Biochemist: What are we starting from, and how does it sit?

The target is a DUF2849 domain-containing protein from Alphaproteobacteria: MVVKVLTANRLIDGQAVWLGADGSWQETINGALVARHAEAVSALEDAGKVAAKANLVVDVNLIDVEERDEGLYPIRLRERIRLSGPTIITLGQSFLKQAS

The starting antibody Fv, numbered sequentially along each chain, is: VH: QVQLQQSDAELVKPGASVKISCKASGYTFTGYIMHWVKQKPEQGLEWIGYIFPLFGITKYNEKFKGKATLTADKSSSTAYMQLNSLTSEDSAVYFCKMTDPDYWGQGTTLTVSS VL: DIVMTQSQKFMSTSLGNRVSVTCKASQNVDDYVAWFQQKPGQSPKTLIYSADYRHSGVPDRFTGSGSGTDFTLTINNVQSEDLAEYFCQQGGRFPITFGGGTKLEIK

The two are predicted to dock like this:
Amino acid sequence: MVVKVLTANRLIDGQAVWLGADGSWQETINGALVARHAEAVSALEDAGKVAAKANLVVDVNLIDVEERDEGLYPIRLRERIRLSGPTIITLGQSFLKQAS
Amino acid sequence: QVQLQQSDAELVKPGASVKISCKASGYTFTGYIMHWVKQKPEQGLEWIGYIFPLFGITKYNEKFKGKATLTADKSSSTAYMQLNSLTSEDSAVYFCKMTDPDYWGQGTTLTVSS
Amino acid sequence: DIVMTQSQKFMSTSLGNRVSVTCKASQNVDDYVAWFQQKPGQSPKTLIYSADYRHSGVPDRFTGSGSGTDFTLTINNVQSEDLAEYFCQQGGRFPITFGGGTKLEIK
């Protein structure tokens, strides 16, 4: 089933993060708050607008993910690459790990 | 194991205000929207609005703007609905309702009597 | 606002029969329709969500169907405990709206 999660980049360090149900921005996708119904998706869109104004995160986006046995799987390749996170030293290997 | 426990029935005079509570358990309260629904006897259901406790985001049915105010206390996992300037038309059963997954509170009967 | 119309306010049937409760939306709501059962003095109970998905613990004699504007709740092999009022709800457009209800009687 394809569902929606809210993702962003943390302002202070650029780390890819996902909004959890407890309100924390998490560095892994598997604890992300999932929206399955239309009204829940609409509420998550509104939450994204509020979060963008808070200046703790940037590039807030609602993305499509598939629920799989091993966890949440982003539909778009760009979002799968973000799962490994950017580091200055290992950025290229992070791309290859997700893309391969 | 989700449970929504609403406050007790209220008997109030016209012109007063009332605050109905809905205490949630069995899930992460902040992460899910909470709806409020009005039901008058022998009538259908009316959606009042919702609150998304994580950010305090509310959305109201236009019919209930100015009548209802939705709030939440994250620390107690409790949603609240305040109804102002009560009249006999506000006498109803009020439900809190979680969506995704779908669970209903037991209802709170409000009687506004002169 | 989207009007959800349940054209039959009352239905009567016998034990073991099959009944269908209908609901029509004034605009397309895709499959964002839920069905609720409410017995006298009780809170509503969710039967069906997303038009045709049965909620946890709901007997398989309850089935939902439809998409767009026309939706049906079907109760097969009606039991005495099915004496209740049945409501549809759309959640695809704000404000969320409910049908007027259909009371099922068992003779």

Structural biologist: It has no reliable placement on the target. All the structures and binding effects we discuss are computed predictions, not laboratory measurements.

Biochemist: The first trial swaps heavy-chain glycine 31 to phenylalanine, heavy-chain isoleucine 33 to asparagine and light-chain tyrosine 49 to leucine. What happens?

Structural biologist: None has a known contact to begin with. The set is predicted to diminish binding, and the antibody remains unplaced, so contacts offer no explanation.

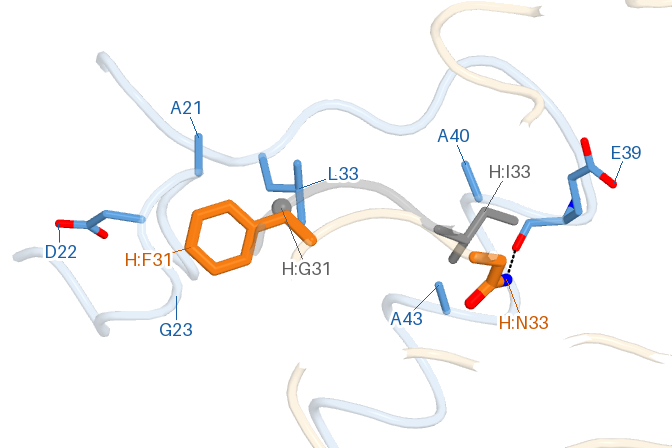
Heavy-chain glycine 31 to phenylalanine and isoleucine 33 to asparagine near target Ala21 and Glu39, with old side chains gray, new ones orange and target residues blue. The close-ups each come from a single predicted structure, whose polar contacts are dashed; only those that persist from model to model count as bonds in the text.

Biochemist: And heavy-chain isoleucine 33 to leucine with phenylalanine 52 to valine?

Structural biologist: Again, neither has established partners. This is probably a predicted loss, with no dependable structure to interpret. The starting design remains the current lead.

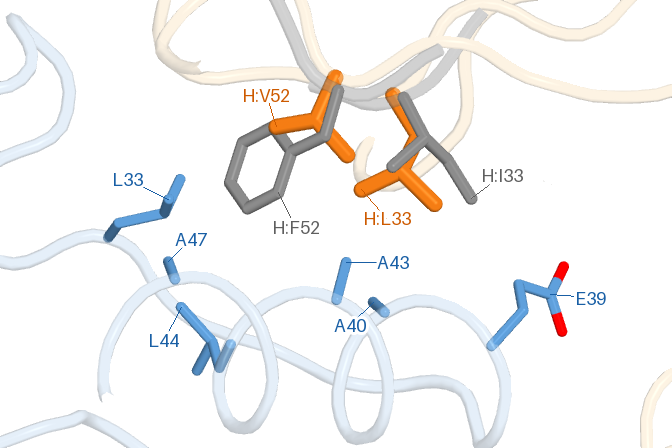
Heavy-chain isoleucine 33 to leucine and phenylalanine 52 to valine near target Glu39, Ala43 and Ala47.

Biochemist: What about heavy-chain leucine 54 to methionine and aspartate 102 to glutamate?

Structural biologist: From the same unplaced start, the pair is predicted to boost binding and becomes the current lead. A pose emerges, with Met54 against target Leu19, Ala21 and Gly23, and Glu102 against target His37. Both side chains are longer, so reach may help.

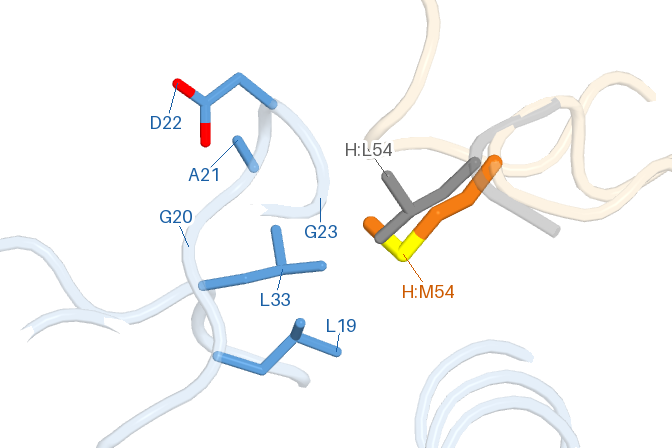
Heavy-chain leucine 54 to methionine near target Leu19, Ala21 and Gly23.

Biochemist: Next, heavy-chain tyrosine 32 to phenylalanine and lysine 59 to arginine?

Structural biologist: Tyr32 rests on target Leu33, while Lys59 grazes target Ser42 and Asp46. The result is a predicted loss, and the pose becomes uncertain. The missing hydroxyl or the bulkier charged group could be responsible.

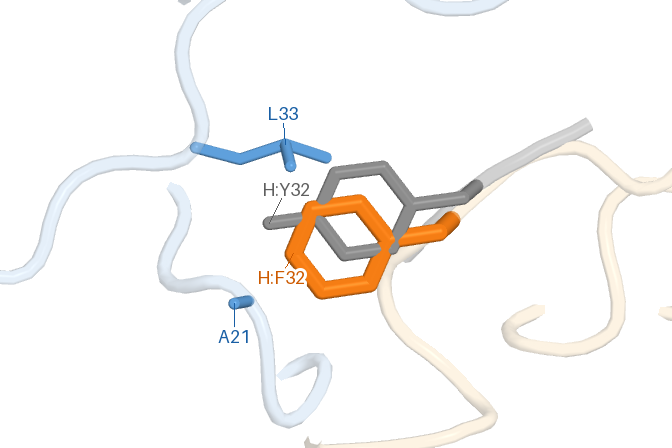
Heavy-chain tyrosine 32 to phenylalanine near target Ala21 and Leu33.

Biochemist: Suppose heavy-chain threonine 28 and phenylalanine 52 both go to isoleucine?

Structural biologist: Thr28 meets target Ala21 and Asp22, and Phe52 covers target Ala43 and Ala47. Predicted binding falls sharply, leaving no trustworthy pose. A broad ring may cover those small helix residues better than a branched chain.

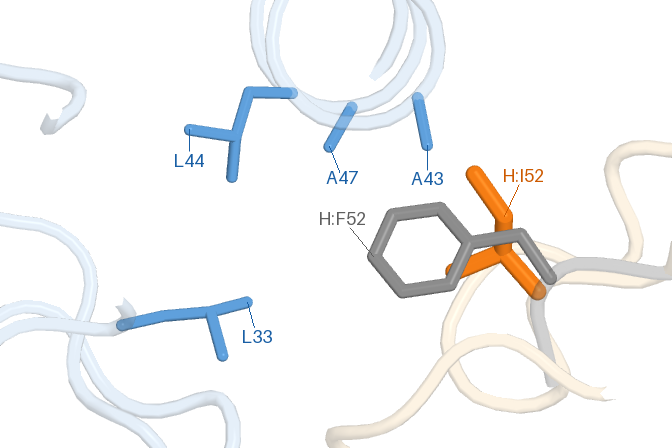
Heavy-chain phenylalanine 52 to isoleucine near target Ala43 and Ala47.

Biochemist: How about heavy-chain tyrosine 50 to asparagine and aspartate 100 to glutamate?

Structural biologist: Tyr50 skims target Glu39, Ser42, Ala43 and Asp46. Asp100 contacts target Arg36, His37 and Ala40, hydrogen-bonding to the backbone of the first two and forming a salt bridge with Arg36. The swaps give a predicted gain and join the current lead.

Glu100 keeps the backbone bonds but loses the salt bridge and Ala40, while Asn50 only brushes Glu39. Heavy-chain Ile33 now reaches Ala43, and heavy-chain His35 hydrogen-bonds to Glu39. Removing the ring may let the helix settle closer.

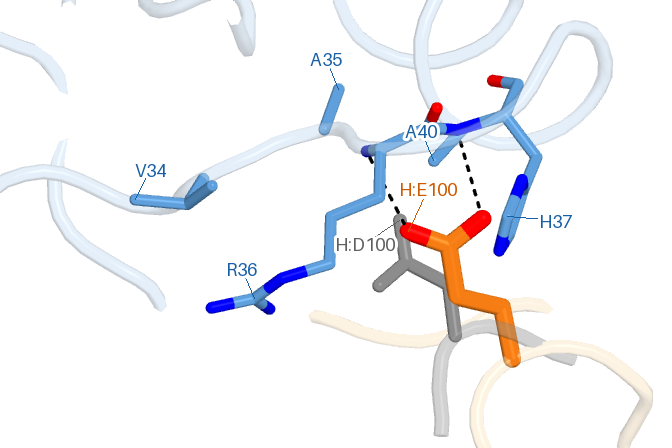
Heavy-chain aspartate 100 to glutamate near target Arg36, His37 and Ala40.

Biochemist: Then heavy-chain threonine 30 to serine and threonine 99 to glycine?

Structural biologist: Thr30 hydrogen-bonds to the backbone of target Ala21, and Thr99 just reaches target Glu39. Predicted binding is essentially unchanged, so the current lead stays. Both contacts survive, suggesting that neither needs threonine specifically.

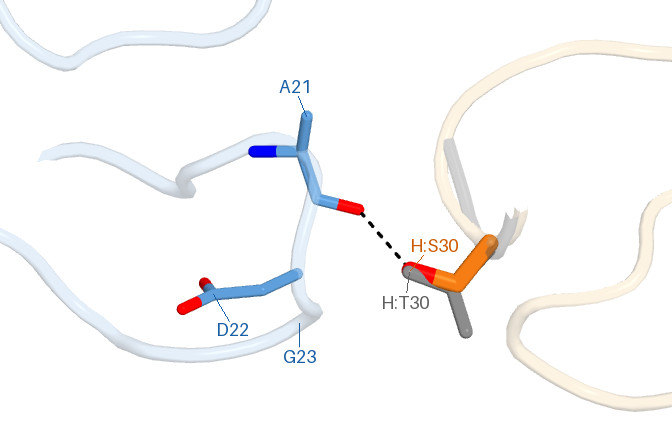
Heavy-chain threonine 30 to serine near target Ala21 and Asp22.

Biochemist: What of heavy-chain glycine 31 to methionine, isoleucine 33 to arginine and threonine 99 to isoleucine?

Structural biologist: Gly31 shares a backbone hydrogen bond with target Ala21, Ile33 lies against target Glu39 and Ala43, and Thr99 grazes Glu39. This is a large predicted loss, with no settled placement. All three residues grow, so crowding is plausible.

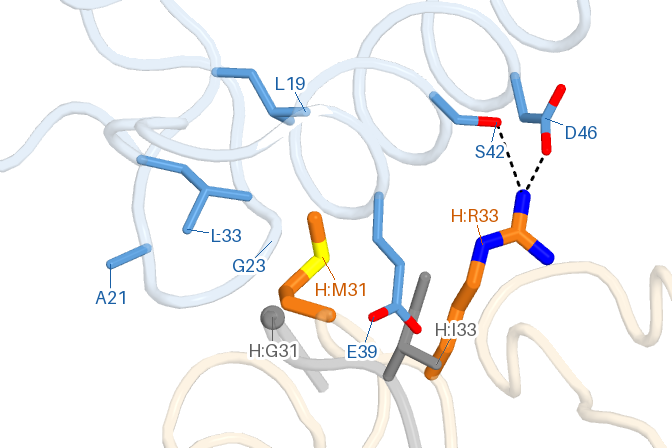
Heavy-chain isoleucine 33 to arginine and glycine 31 to methionine near target Ala21 and Glu39.

Biochemist: And heavy-chain tyrosine 32 to arginine, heavy-chain glutamate 100 to tyrosine and light-chain tyrosine 32 to lysine?

Structural biologist: Respectively, they contact target Leu33, the Arg36–His37 backbone and Ala38. Together the swaps are predicted to diminish binding greatly, and the pose is no longer dependable. Losing the carboxylate while adding positive charge may suit the Arg36 region poorly.

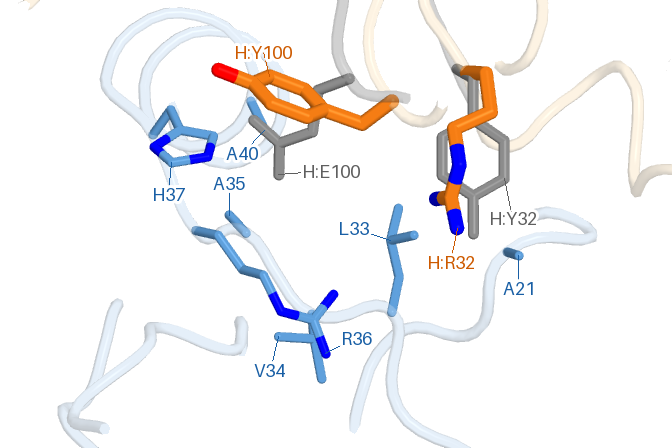
Heavy-chain glutamate 100 to tyrosine and tyrosine 32 to arginine, laid onto the earlier pose near target Leu33, Arg36 and His37.

Biochemist: What about heavy-chain isoleucine 33 to leucine, now with phenylalanine 55 to asparagine?

Structural biologist: Ile33 contacts target Glu39 and Ala43, and Phe55 leans on target Ala47 and Val50. A large predicted gain makes this the current lead.

Leu33 keeps both partners, while Asn55 only skims Asp46, Ala47 and Val50. Heavy-chain Glu100 adds target Ala35, light-chain Tyr32 adds target His37, and heavy-chain His35 loses its packing against Glu39. The helix may seat better, but neither swap can be credited alone. Leu33 also appeared in an earlier probable loss, so context seems to matter.

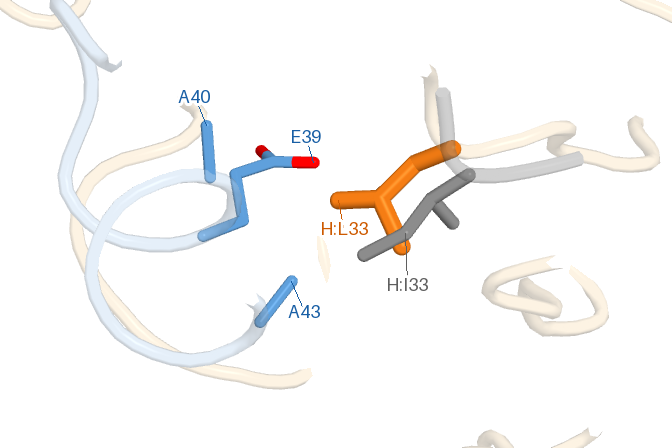
Heavy-chain isoleucine 33 to leucine near target Glu39, Ala40 and Ala43.

Biochemist: Next, heavy-chain glycine 31 to aspartate and phenylalanine 52 to histidine?

Structural biologist: Gly31 bonds to target Ala21, and Phe52 covers target Ala43. The predicted loss is large, and the placement becomes unreliable. Aspartate may crowd the backbone contact, and histidine may be too polar for the alanine surface.

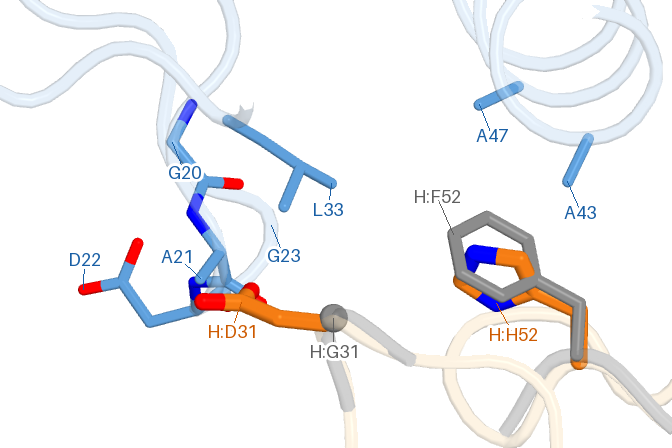
Heavy-chain phenylalanine 52 to histidine and glycine 31 to aspartate, laid onto the earlier pose near target Ala21 and Ala43.

Biochemist: And heavy-chain leucine 33 to glycine, heavy-chain lysine 59 to asparagine and light-chain tyrosine 49 to valine?

Structural biologist: Leu33 sits against target Glu39 and Ala43, Lys59 hydrogen-bonds to target Ser42, and Tyr49 brushes target His37. Predicted binding drops steeply, and no clear pose remains. The shorter replacements probably leave gaps.

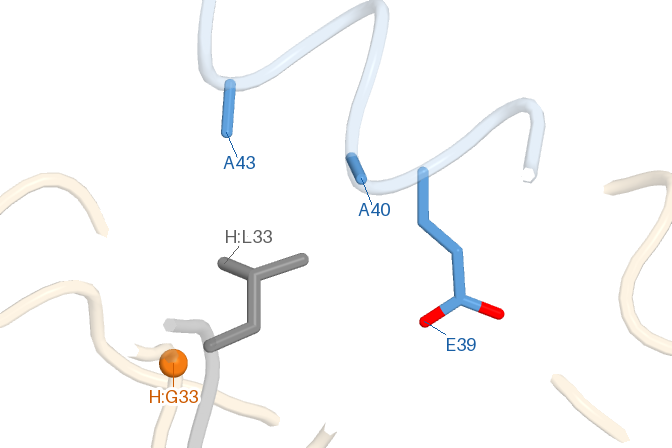
Heavy-chain leucine 33 to glycine, laid onto the earlier pose near target Glu39 and Ala43.

Biochemist: What if we swap tyrosine 32 to tryptophan in both chains?

Structural biologist: The heavy-chain tyrosine contacts target Leu33, and the light-chain one target His37 and Ala38. This brings a large predicted loss.

Heavy-chain Trp32 finds no consistent partner, while light-chain Trp32 lies against target Arg36 and His37. Heavy-chain His35 still touches target Glu39 but loses its hydrogen bond. Light-chain Ser50 loses its bond to His37, and heavy-chain Thr28 leaves target Asp22. The larger rings seem to disturb their neighbors.

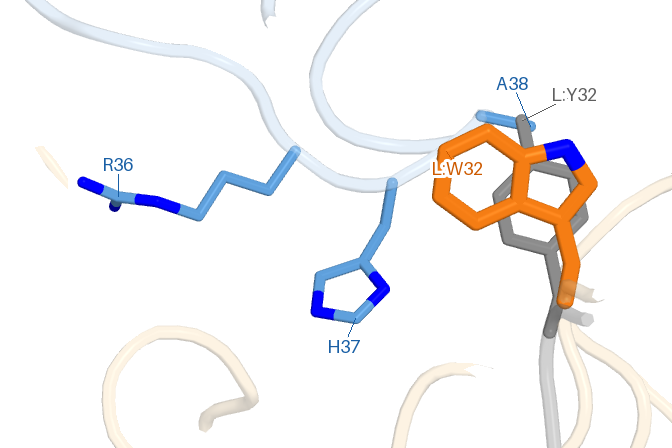
Light-chain tyrosine 32 to tryptophan near target Arg36, His37 and Ala38.

Biochemist: How about heavy-chain glycine 31 to methionine with tyrosine 32 to phenylalanine?

Structural biologist: Their target partners are Ala21 and Leu33. The pair is predicted to diminish binding strongly, leaving the pose in doubt. This stretch of CDR-H1 may need a close backbone approach, the tyrosine hydroxyl, or both.

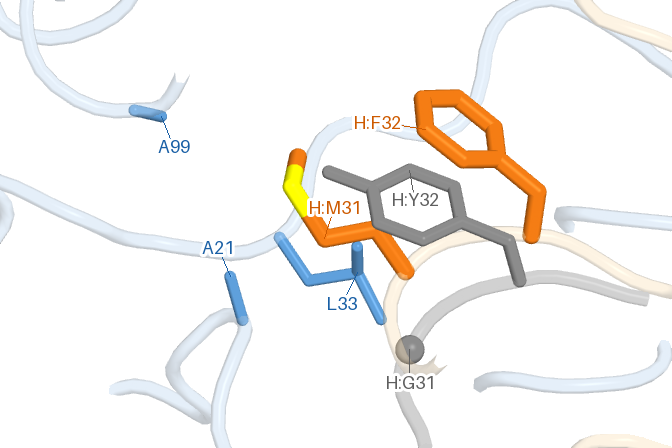
Heavy-chain glycine 31 to methionine and tyrosine 32 to phenylalanine near target Ala21 and Leu33.

Biochemist: And light-chain tyrosine 32 to asparagine, arginine 93 to valine and phenylalanine 94 to proline?

Structural biologist: Tyr32 contacts target His37 and Ala38, Arg93 has no lasting partner, and Phe94 grazes target Glu39. It is a predicted gain, and all three enter the current lead.

Asn32 keeps His37, Val93 has no regular contact, and Pro94 nestles against Glu39. Heavy-chain Asn50 takes over the hydrogen bond to Glu39 from heavy-chain His35. Smaller side chains may accommodate the start of the helix better.

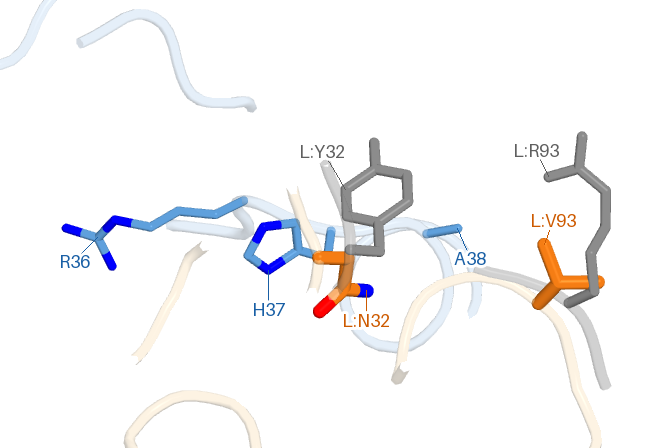
Light-chain tyrosine 32 to asparagine and arginine 93 to valine near target His37 and Ala38.

Biochemist: What about heavy-chain glutamate 100 to glutamine and light-chain proline 94 to serine?

Structural biologist: Glu100 contacts target Ala35 and Arg36 and bonds to the Arg36–His37 backbone, while Pro94 meets target Glu39. The outcome is a large predicted loss.

The antibody shifts: Gln100 bonds to the backbone of target Leu72 and touches Leu83, and Ser94 bonds to target Asp69. Heavy-chain Asn50 loses Glu39, and light-chain Asn32 loses His37. The carboxylate may anchor the earlier pose, though the proline could matter too.

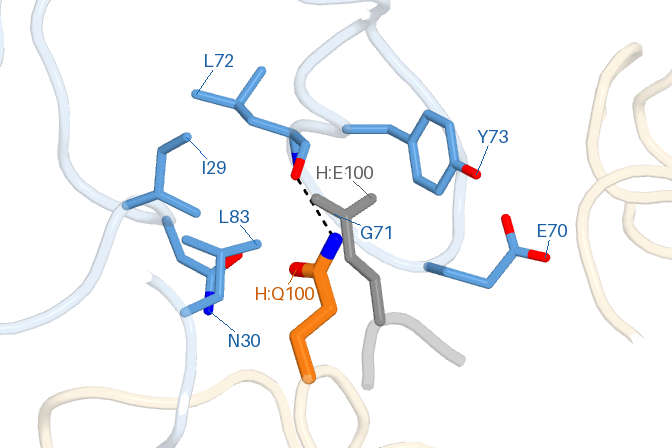
Heavy-chain glutamate 100 to glutamine near target Leu72 and Leu83, with the old binder laid onto the new pose.

Biochemist: Which design comes out best overall?

Structural biologist: The current lead, with a confidently modelled interface and a large predicted gain over the start. It carries heavy-chain Leu33, Asn50, Met54, Asn55, Glu100 and Glu102, plus light-chain Asn32, Val93 and Pro94.

Its sequence is: VH: QVQLQQSDAELVKPGASVKISCKASGYTFTGYLMHWVKQKPEQGLEWIGNIFPMNGITKYNEKFKGKATLTADKSSSTAYMQLNSLTSEDSAVYFCKMTEPEYWGQGTTLTVSS VL: DIVMTQSQKFMSTSLGNRVSVTCKASQNVDDNVAWFQQKPGQSPKTLIYSADYRHSGVPDRFTGSGSGTDFTLTINNVQSEDLAEYFCQQGGVPPITFGGGTKLEIK

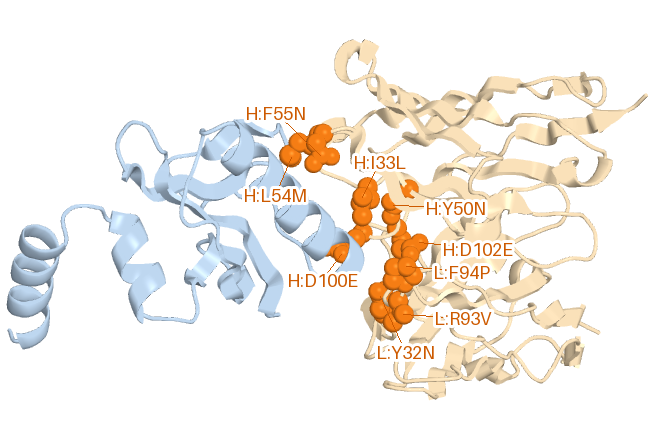
The final complex, with the target pale blue, the binder pale orange and side chains that differ from the start as orange spheres.

Biochemist: So what does this target want?

Structural biologist: The swaps came in groups, so single-position preferences are inferences. Around target Ala21, the predictions favor heavy-chain Gly31 and a small hydroxyl residue at 30 for hydrogen bonds to the backbone. Nearby, heavy-chain Tyr32 covers target Leu33, and Met54 covers target Leu19 and Gly23.

Along the helix, they favor hydrophobic heavy-chain Leu33 and Phe52 over target Ala43, with heavy-chain Lys59 bonding to target Ser42. Target Glu39 takes compact partners, heavy-chain Asn50 and light-chain Pro94. The Arg36–His37 backbone favors an acid at heavy-chain 100, with light-chain Asp31 and Asn32 beside His37.

In the heavy chain, the predictions argue against adding a side chain at 31, replacing Tyr32, Phe52 or Lys59, putting glycine or a polar residue at 33, or removing the charge at 100.